Antibody Fv design against an Alistipes PepSY-like protein

The target was a putative beta-lactamase-inhibitor-like PepSY-like domain-containing protein from Alistipes, possibly a single domain of it.

Target sequence (residues named without a prefix): MKRFWIALLGAGLFATAAFAGGDEVPVRMHELPDAAKTLVKKYFHDIEVVSATMEKGVAPSYEVKLADGTKIDFDARGEWTDVERPGGVVPDGLIPQPILKFVAANYPGRHVRGVERDGRNHEITLDNGLELKFNRRFRLVETDH

Starting Fv (heavy chain H: and light chain L:, each numbered sequentially): VH: QVQLQHSGGGLEQPGGSLRISCAASGFTFDEVAFSWVRQAPGKGLQWVSTIAANGGNTHYADSVRGRFTVSRDTSKNMVYLQMNSLRVEDTALYYCVKMDLLDHFWGQGTLVTVSS VL: DIQMTQSPATLSVSPGETVTLSCRASQSVGSGLAWYRHKAGQAPMILVSGASTLGSGAPARFSGSGYGTEFTLTITSLQSEDFAVYYCLQYFNHPFTFGQGTKVEVK

Co-folded model of the target and the binder:
């Protein structure tokens, strides 16, 4: 289920509204942009793909679901925008090093189960549900619950 | 050249208290977490406690929870372990460990002996 | 608590050999696993963090692999300083837990 996000003016909470709707259609893996296929092969090659869908629009977006519950969203160019692993860990290669260092230093023994990016900003979800929002300079700007 | 200098070890009686310390240099102290790890004579390594960089998140092994307190002092670049209600099974070599993302650096340890 | 089981308990080998040490977790720890070498009378030394990232001071002959519950440390061309005890640590979830160690000794 896609999450609604609302972009807020000012100091940088992004929320993007996504439709609940029937504009999503199944696609085959070979119909994904090359960048999306490369990412899935690089980080998730040992996990079966359960579905791939395209959301119609002026610029299409894509979603891949894996057998372990992993969900990956991509923009029209195939660049990832959201990676969620509710029972797992987001691969370190998908997370900027300054953010990994921040989490290791301030939340030892926690791990990243979700990462979203919107432009140059990142939102990290830890395994305990804590959300950390970082600006384009990788500085923490908000902590939710 | 990362350095972790230990101090404060020694002999105590059961029920006593001791504070051991770790002085850090050669890196930005505020950007890393620290762990205490101990090794009892003839035994393997045992994690004891962790303190986050901001000092707000602390964690303890069940065997020491309620008796040991980990703390840090940014103005002195010091990490402390306050050990209260000491038991004979707390006898060990205690290591301070800098827990960086890519590297973990260990001090040489300080010996704590608890005996009657 | 996540139990870490190392195998073998003891390994007798000659200098120059290639060896592989194993570490198994009782539940997934993702990539939150480190390997240390511990020589008697010295502080432990980080070899690998994040299951596969070589520590900055660790010799290139060390490599780690694995994800989830099964992890290995490979040492190519054993040197004299490699005869030591090796520990794995999961630092994925509290409480952090060590394996019981693998002793690597001269044949």
């Amino acid at each position: 289920m896609k999450r609604f996000w609302i972009a807020l003016l000012g100091a940088g909470l992004f929320a993007t509204a996504a439709f609940a709707g029937g504009d999503e259609v199944p696609v085959r893996m070979h119909e994904l942009p090359d960048a999306a296929k490369t990412l899935v092969k690089k980080y998730f090659h040992d996990i079966e793909v359960v579905s791939a869908t395209m959301e119609k629009g002026v610029a299409p977006s894509y979603e891949v679901k894996l057998a372990d519950g992993t969900k990956i969203d991509f923009d029209a160019r195939g660049e990832w925008t959201d990676v969620e692993r509710p029972g797992g860990v987001v691969p370190d290669g998908l997370i900027p090093q300054p953010i990994l260092k921040f989490v290791a230093a301030n939340y030892p023994g926690r791990h990243v189960r979700g990462v979203e990016r919107d432009g140059r900003n990142h939102e990290i979800t830890l395994d305990n549900g804590l959300e950390l929002k970082f600006n384009r300079r990788f500085r923490l700007v908000e902590t939710d619950h | 050249q990362v350095q972790l200098q230990h101090s404060g070890g020694g002999l105590e009686q059961p029920g006593g208290s001791l504070r051991i310390s770790c002085a850090a240099s050669g890196f930005t102290f505020d950007e890393v977490a620290f762990s205490w790890v101990r090794q009892a004579p003839g035994k393997g390594l045992q994690w004891v406690s962790t303190i986050a960089a901001n000092g707000g998140n602390t964690h303890y092994a069940d065997s020491v929870r309620g008796r040991f307190t980990v703390s840090r002092d940014t103005s002195k670049n010091m990490v402390y372990l306050q050990m209260n209600s000491l038991r004979v099974e707390d006898t060990a070599l205690y290591y301070c460990v800098k827990m960086d993302l890519l590297d973990h650096f260990w001090g040489q340890g300080t010996l704590v002996t608890v005996s009657s | 608590d996540i139990q870490m089981t190392q195998s073998p308990a003891t390994l007798s080998v000659s200098p120059g050999e290639t060896v592989t040490l194993s570490c198994r977790a009782s539940q997934s720890v993702g990539s939150g696993l480190a390997w240390y070498r511990h020589k008697a009378g010295q502080a432990p030394m980080i070899l690998v963090s994040g299951a596969s990232t070589l520590g900055s001071g660790a010799p290139a002959r060390f490599s780690g692999s694995g994800y989830g519950t099964e992890f290995t440390l490979t040492i190519t061309s054993l040197q004299s300083e490699d005869f030591a005890v090796y520990y794995c640590l999961q630092y994925f979830n509290h409480p952090f837990t060590f394996g019981q160690g693998t002793k690597v000794e001269v044949k």

All structures and changes in binding described here were predicted by computer, and none was measured experimentally.

1. H:A53->K came out far behind the starting design, the initial reference, in the prediction. In CDR-H2, the alanine had rested against target A105 and shared a backbone-to-backbone hydrogen bond with it. The lysine candidate could not be placed reliably on the target, possibly because such a close approach left little room for a long, charged side chain.

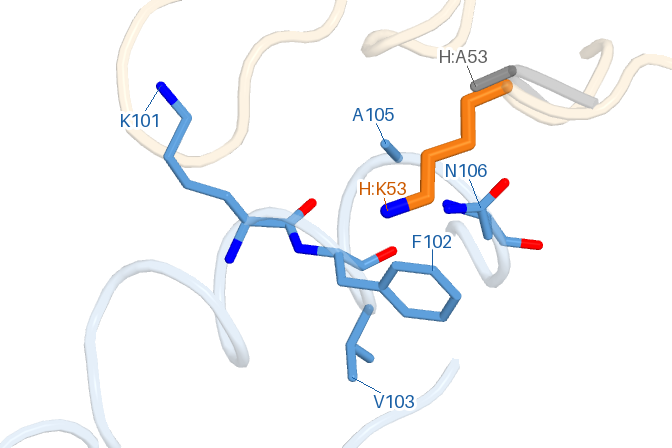
H:A53->K laid onto the reference pose near target K101, A105 and N106, with the old side chain gray, the new one orange and target residues blue. Dashes in these pictures mark polar contacts in a single prediction; a bond that most other predictions lack is treated as absent in the text.

2. H:A53->G/H:L101->I also fell far behind in the prediction. H:L101, in CDR-H3, had lain against a helical patch formed by target L100, K101 and A104, and no dependable pose emerged for the candidate. Glycine removed the methyl group beside A105, while isoleucine brought a branch closer to the CDR-H3 backbone. Either could have disturbed the fit.

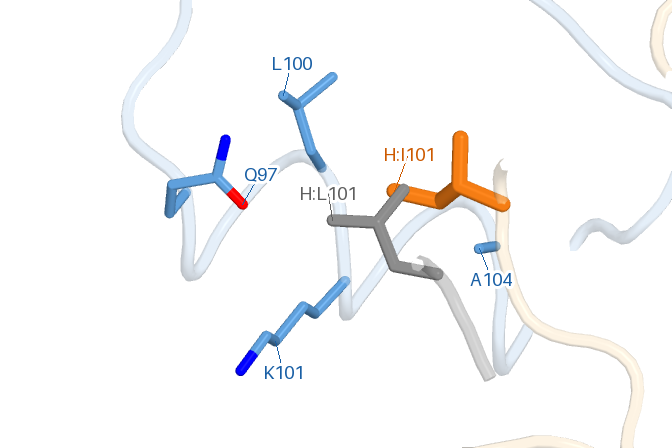
H:L101->I with target Q97, L100, K101 and A104.

3. With H:L101->P, the candidate landed far behind the reference in the prediction. The leucine's contacts with target L100, K101 and A104 gave way to an uncertain pose. Proline has less reach and restricts the backbone, so it probably could not present the same surface to the helix.

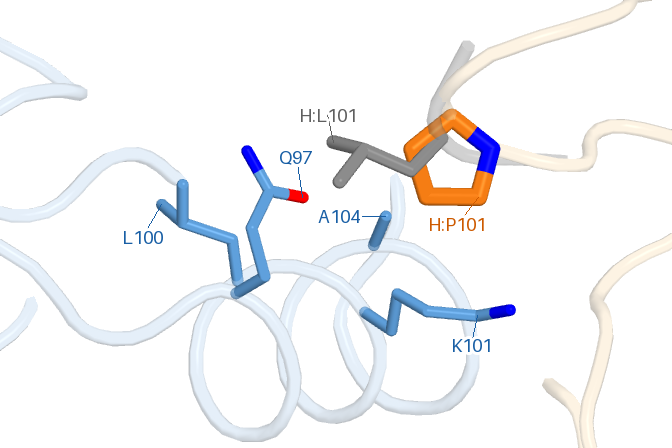
H:L101->P laid onto the reference pose beside target Q97, L100, K101 and A104.

4. H:L101->Y came out ahead in the prediction and became the reference. Tyrosine kept the contacts with target L100, K101 and A104 and added a hydrogen bond to D92. The site appeared to suit a ring that could cover the nonpolar parts of the helix while carrying a hydroxyl out to the aspartate.

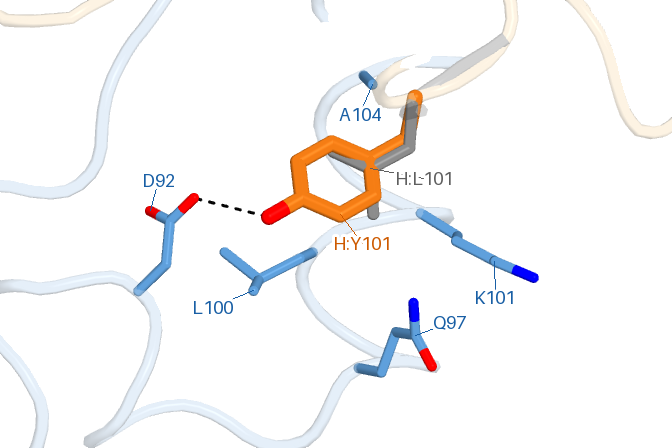
H:L101->Y with target D92, Q97, L100, K101 and A104.

5. The prediction put H:N54->K/H:Y101->L far behind the new reference. The restored leucine still met target L100, K101 and A104 but lacked the hydrogen bond to D92, giving up what candidate 4 had gained. In CDR-H2, the lysine only grazed target N106, as the asparagine had, so the contacts did not show whether it added to the loss.

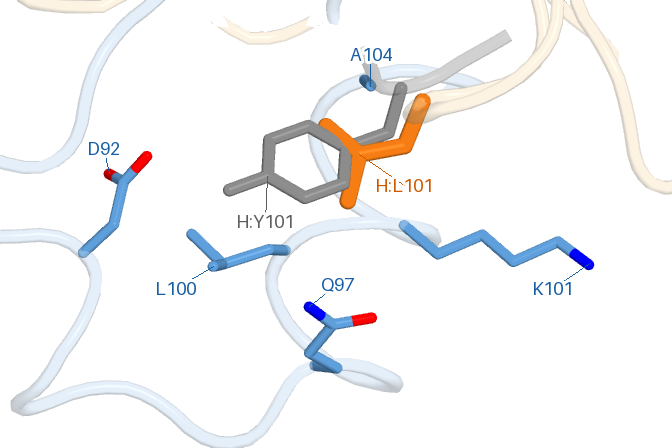
H:Y101->L with target D92, Q97, L100, K101 and A104.

6. L:H94->F moved ahead in the prediction and was carried forward. The CDR-L3 histidine had touched target P108 and hydrogen-bonded to its backbone. Phenylalanine gave up that bond but lay across both P108 and G109. Elsewhere, a backbone hydrogen bond formed between L:F92 and target H111, while H:A33 lost contact with P108 and L:F96 with G109. A nonpolar cover for this proline-glycine loop seemed to be worth more than the histidine's polar contact.

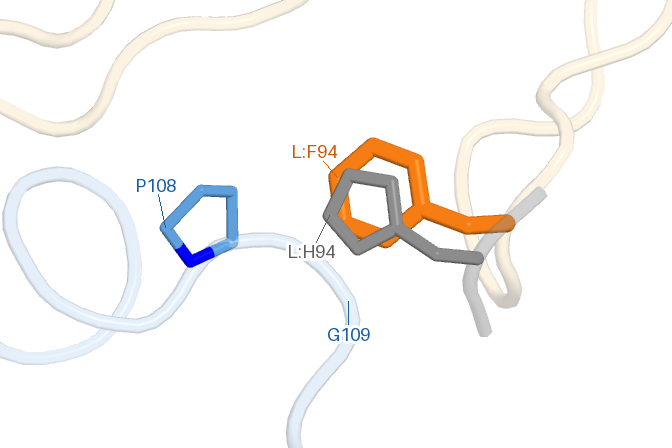
L:H94->F with target P108 and G109.

7. H:A33->L/L:N93->H finished behind the reference in the prediction. In CDR-H1, leucine kept the alanine's contact with target A105 and also reached P108, but H:T50 lost its own contact with that proline. In CDR-L3, the asparagine's hydrogen bond to target H111 disappeared, and histidine made no lasting contact in its place. Crowding around P108 and the missing bond were both possible costs, and this candidate could not separate them.

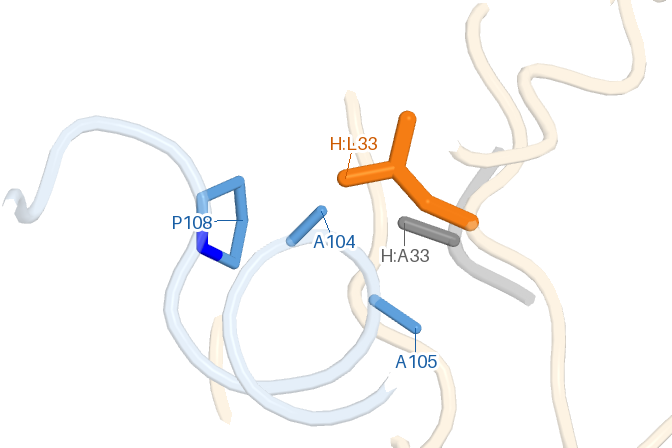
H:A33->L with target A104, A105 and P108.

8. L:F94->L came out about level in the prediction, and phenylalanine was retained. Leucine touched only target G109, but L:F96 now met both P108 and G109. Backbone hydrogen bonds between H:N54 and target N106, and between L:F92 and target H111, were lost. The neighboring ring may have compensated for the smaller side chain, suggesting that L:94 did not have to be aromatic.

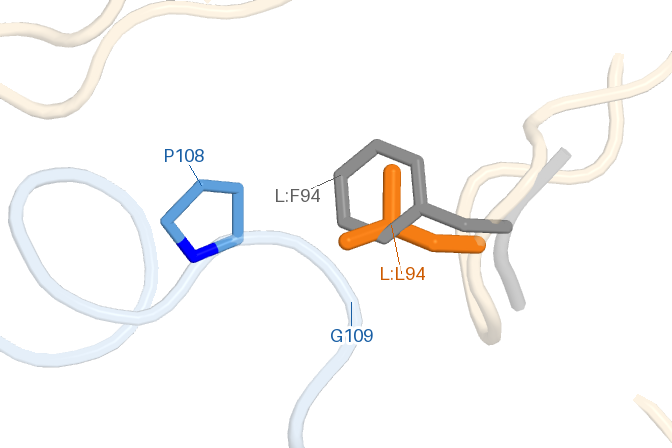
L:F94->L with target P108 and G109.

9. For H:A33->T, the prediction placed the candidate far behind. The alanine had sat against target A105, whereas the threonine candidate had no trustworthy pose. Size alone was an unlikely explanation, since the larger leucine had remained at the interface in candidate 7. A hydroxyl, or a branch next to the backbone, may have been a poor match for this nonpolar spot.

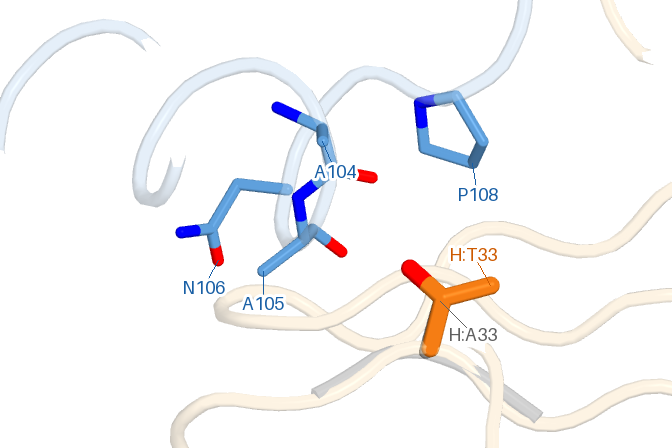
H:A33->T laid onto the reference pose near target A104, A105, N106 and P108.

10. H:Y101->G/L:F92->G dropped far behind in the prediction. The tyrosine had linked target D92 to the helical patch, and the CDR-L3 phenylalanine had covered target V89 and H111. With both rings gone, the model could not settle on a binding arrangement. Lost contact surface and floppier loops were likely causes, though the share of each substitution was unknown.

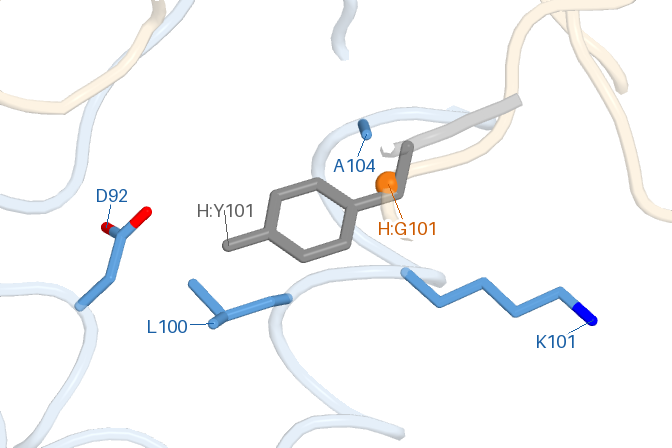
H:Y101->G with target D92, L100, K101 and A104.

11. H:A52->Q/H:A53->W ended far behind the reference in the prediction. H:A52 had nestled against target N106 and P108, and H:A53 against A105. No credible pose was found with both enlarged. This was consistent with CDR-H2 lying too close to the end of the target helix to accept extra bulk, although neither substitution was tested alone.

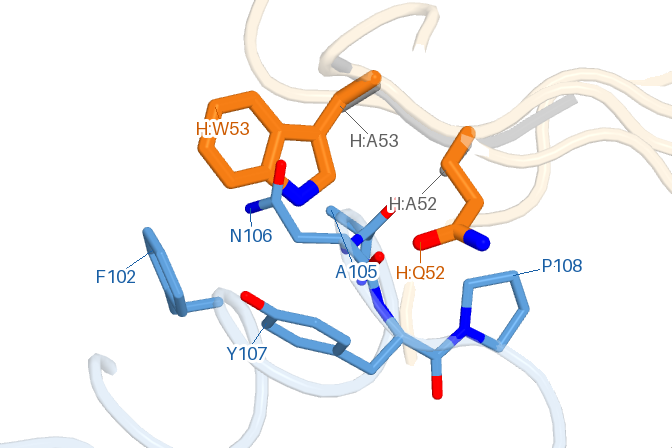
H:A52->Q/H:A53->W laid onto the reference pose near target A105, N106, Y107 and P108.

12. H:Y101->P left the candidate far behind in the prediction. As in candidate 3, proline at this position produced no well-defined complex. It could not supply the hydrogen bond to target D92, and probably could neither span L100, K101 and A104 nor preserve the shape of CDR-H3.

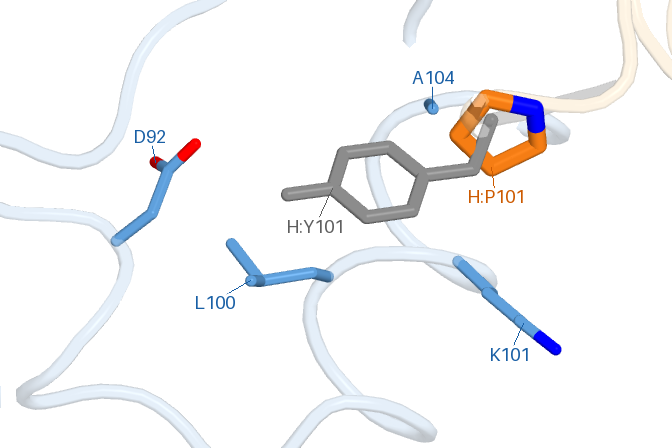
H:Y101->P with target D92, L100, K101 and A104.

13. L:G30->A/L:N93->Q came out ahead in the prediction, and both substitutions entered the reference. In CDR-L1, alanine reached target V89, where glycine had made no stable contact. Glutamine gave up the asparagine's hydrogen bond to target H111 and only brushed G109. H:Y101 gained contact with target Q97 and L:F96 with G109, while the backbone bond between L:F92 and H111 was lost. A methyl group against valine was a plausible benefit, but the gain could be credited only to the pair.

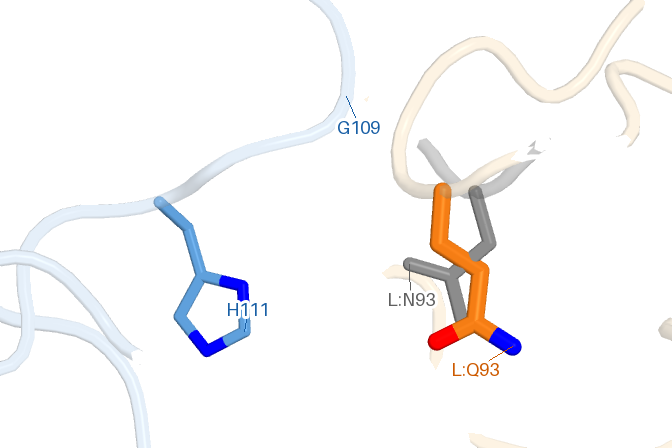
L:N93->Q with target G109 and H111.

14. The prediction put L:F94->Y behind the reference. Tyrosine kept the contacts with target P108 and G109 and added a hydrogen bond to the P108 backbone. H:A33 regained contact with P108, but H:Y101 lost Q97. Both residues that made this hydrogen bond, histidine and tyrosine, trailed phenylalanine, whereas leucine had matched it. The bond may not have repaid the cost of taking a polar group out of water.

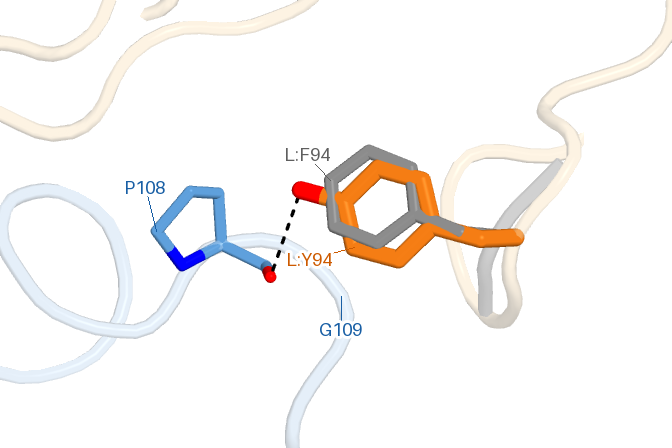
L:F94->Y with target P108 and G109.

15. H:T50->P fell far behind in the prediction. The threonine, at the base of CDR-H2, had touched target P108, and proline made no persistent contact. H:N57 also lost its hydrogen bond to the backbone of target N106, while a new one appeared between L:Y67 and target R85. Proline may have distorted the support for CDR-H2 and shifted the Fv on the target.

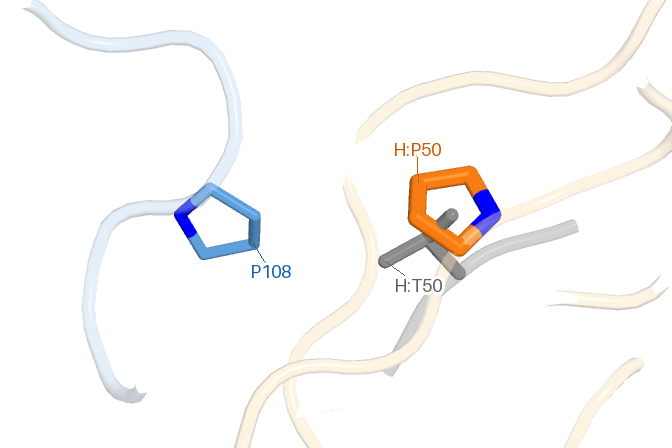
H:T50->P with target P108.

16. H:V32->R/H:Y101->W came out far behind in the prediction. Tryptophan still hydrogen-bonded to target D92 and touched Q97, L100 and K101, but it now also pressed against D92 and no longer met A104. In CDR-H1, arginine barely reached target A105, like the valine before it. The larger ring may have fitted less well, or the arginine may have unsettled its loop. The contacts did not clearly explain so large a drop.

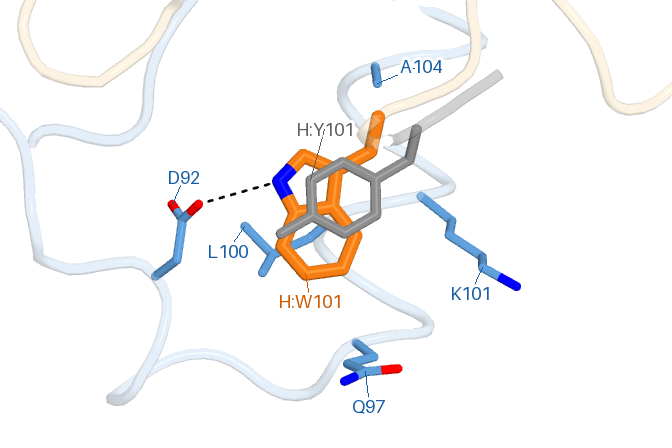
H:Y101->W with target D92, Q97, L100, K101 and A104.

Candidate 13 was the best design overall, carrying H:L101->Y/L:G30->A/L:N93->Q/L:H94->F. It came out far ahead of the starting Fv in the prediction, and its interface was modelled with confidence.

Final Fv: VH: QVQLQHSGGGLEQPGGSLRISCAASGFTFDEVAFSWVRQAPGKGLQWVSTIAANGGNTHYADSVRGRFTVSRDTSKNMVYLQMNSLRVEDTALYYCVKMDYLDHFWGQGTLVTVSS VL: DIQMTQSPATLSVSPGETVTLSCRASQSVASGLAWYRHKAGQAPMILVSGASTLGSGAPARFSGSGYGTEFTLTITSLQSEDFAVYYCLQYFQFPFTFGQGTKVEVK

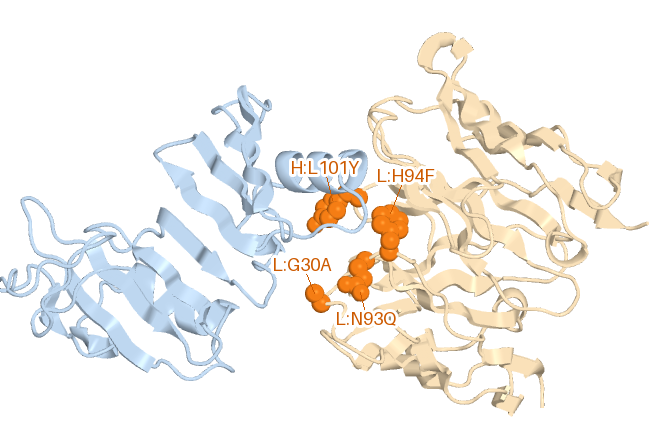
The whole final complex, with the target pale blue, the binder pale orange and the side chains that differed from the start as orange spheres.

On the target's helical patch, the predictions favored tyrosine at H:101, covering Q97, L100, K101 and A104 and hydrogen-bonding to D92. Beside it, H:D100 formed a salt bridge with target K101 in the final model, though it was never varied. Around target A105, N106 and P108, they favored keeping the small alanines at H:33, H:52 and H:53 and the threonine at H:50, with H:N57 bonded to the N106 backbone.

On the target's loops, the predictions favored nonpolar cover: phenylalanine at L:94 over P108 and G109, with leucine about equal where tried, supported by L:F96 at G109 and L:F92 at V89 and H111. L:A30, against V89, was favored together with L:Q93. The predictions argued against proline at H:50 or H:101, threonine at H:33, lysine at H:53, enlarging H:52 and H:53 together, and reducing both H:101 and L:92 to glycine. They also disfavored a polar ring at L:94, even one that gained a hydrogen bond.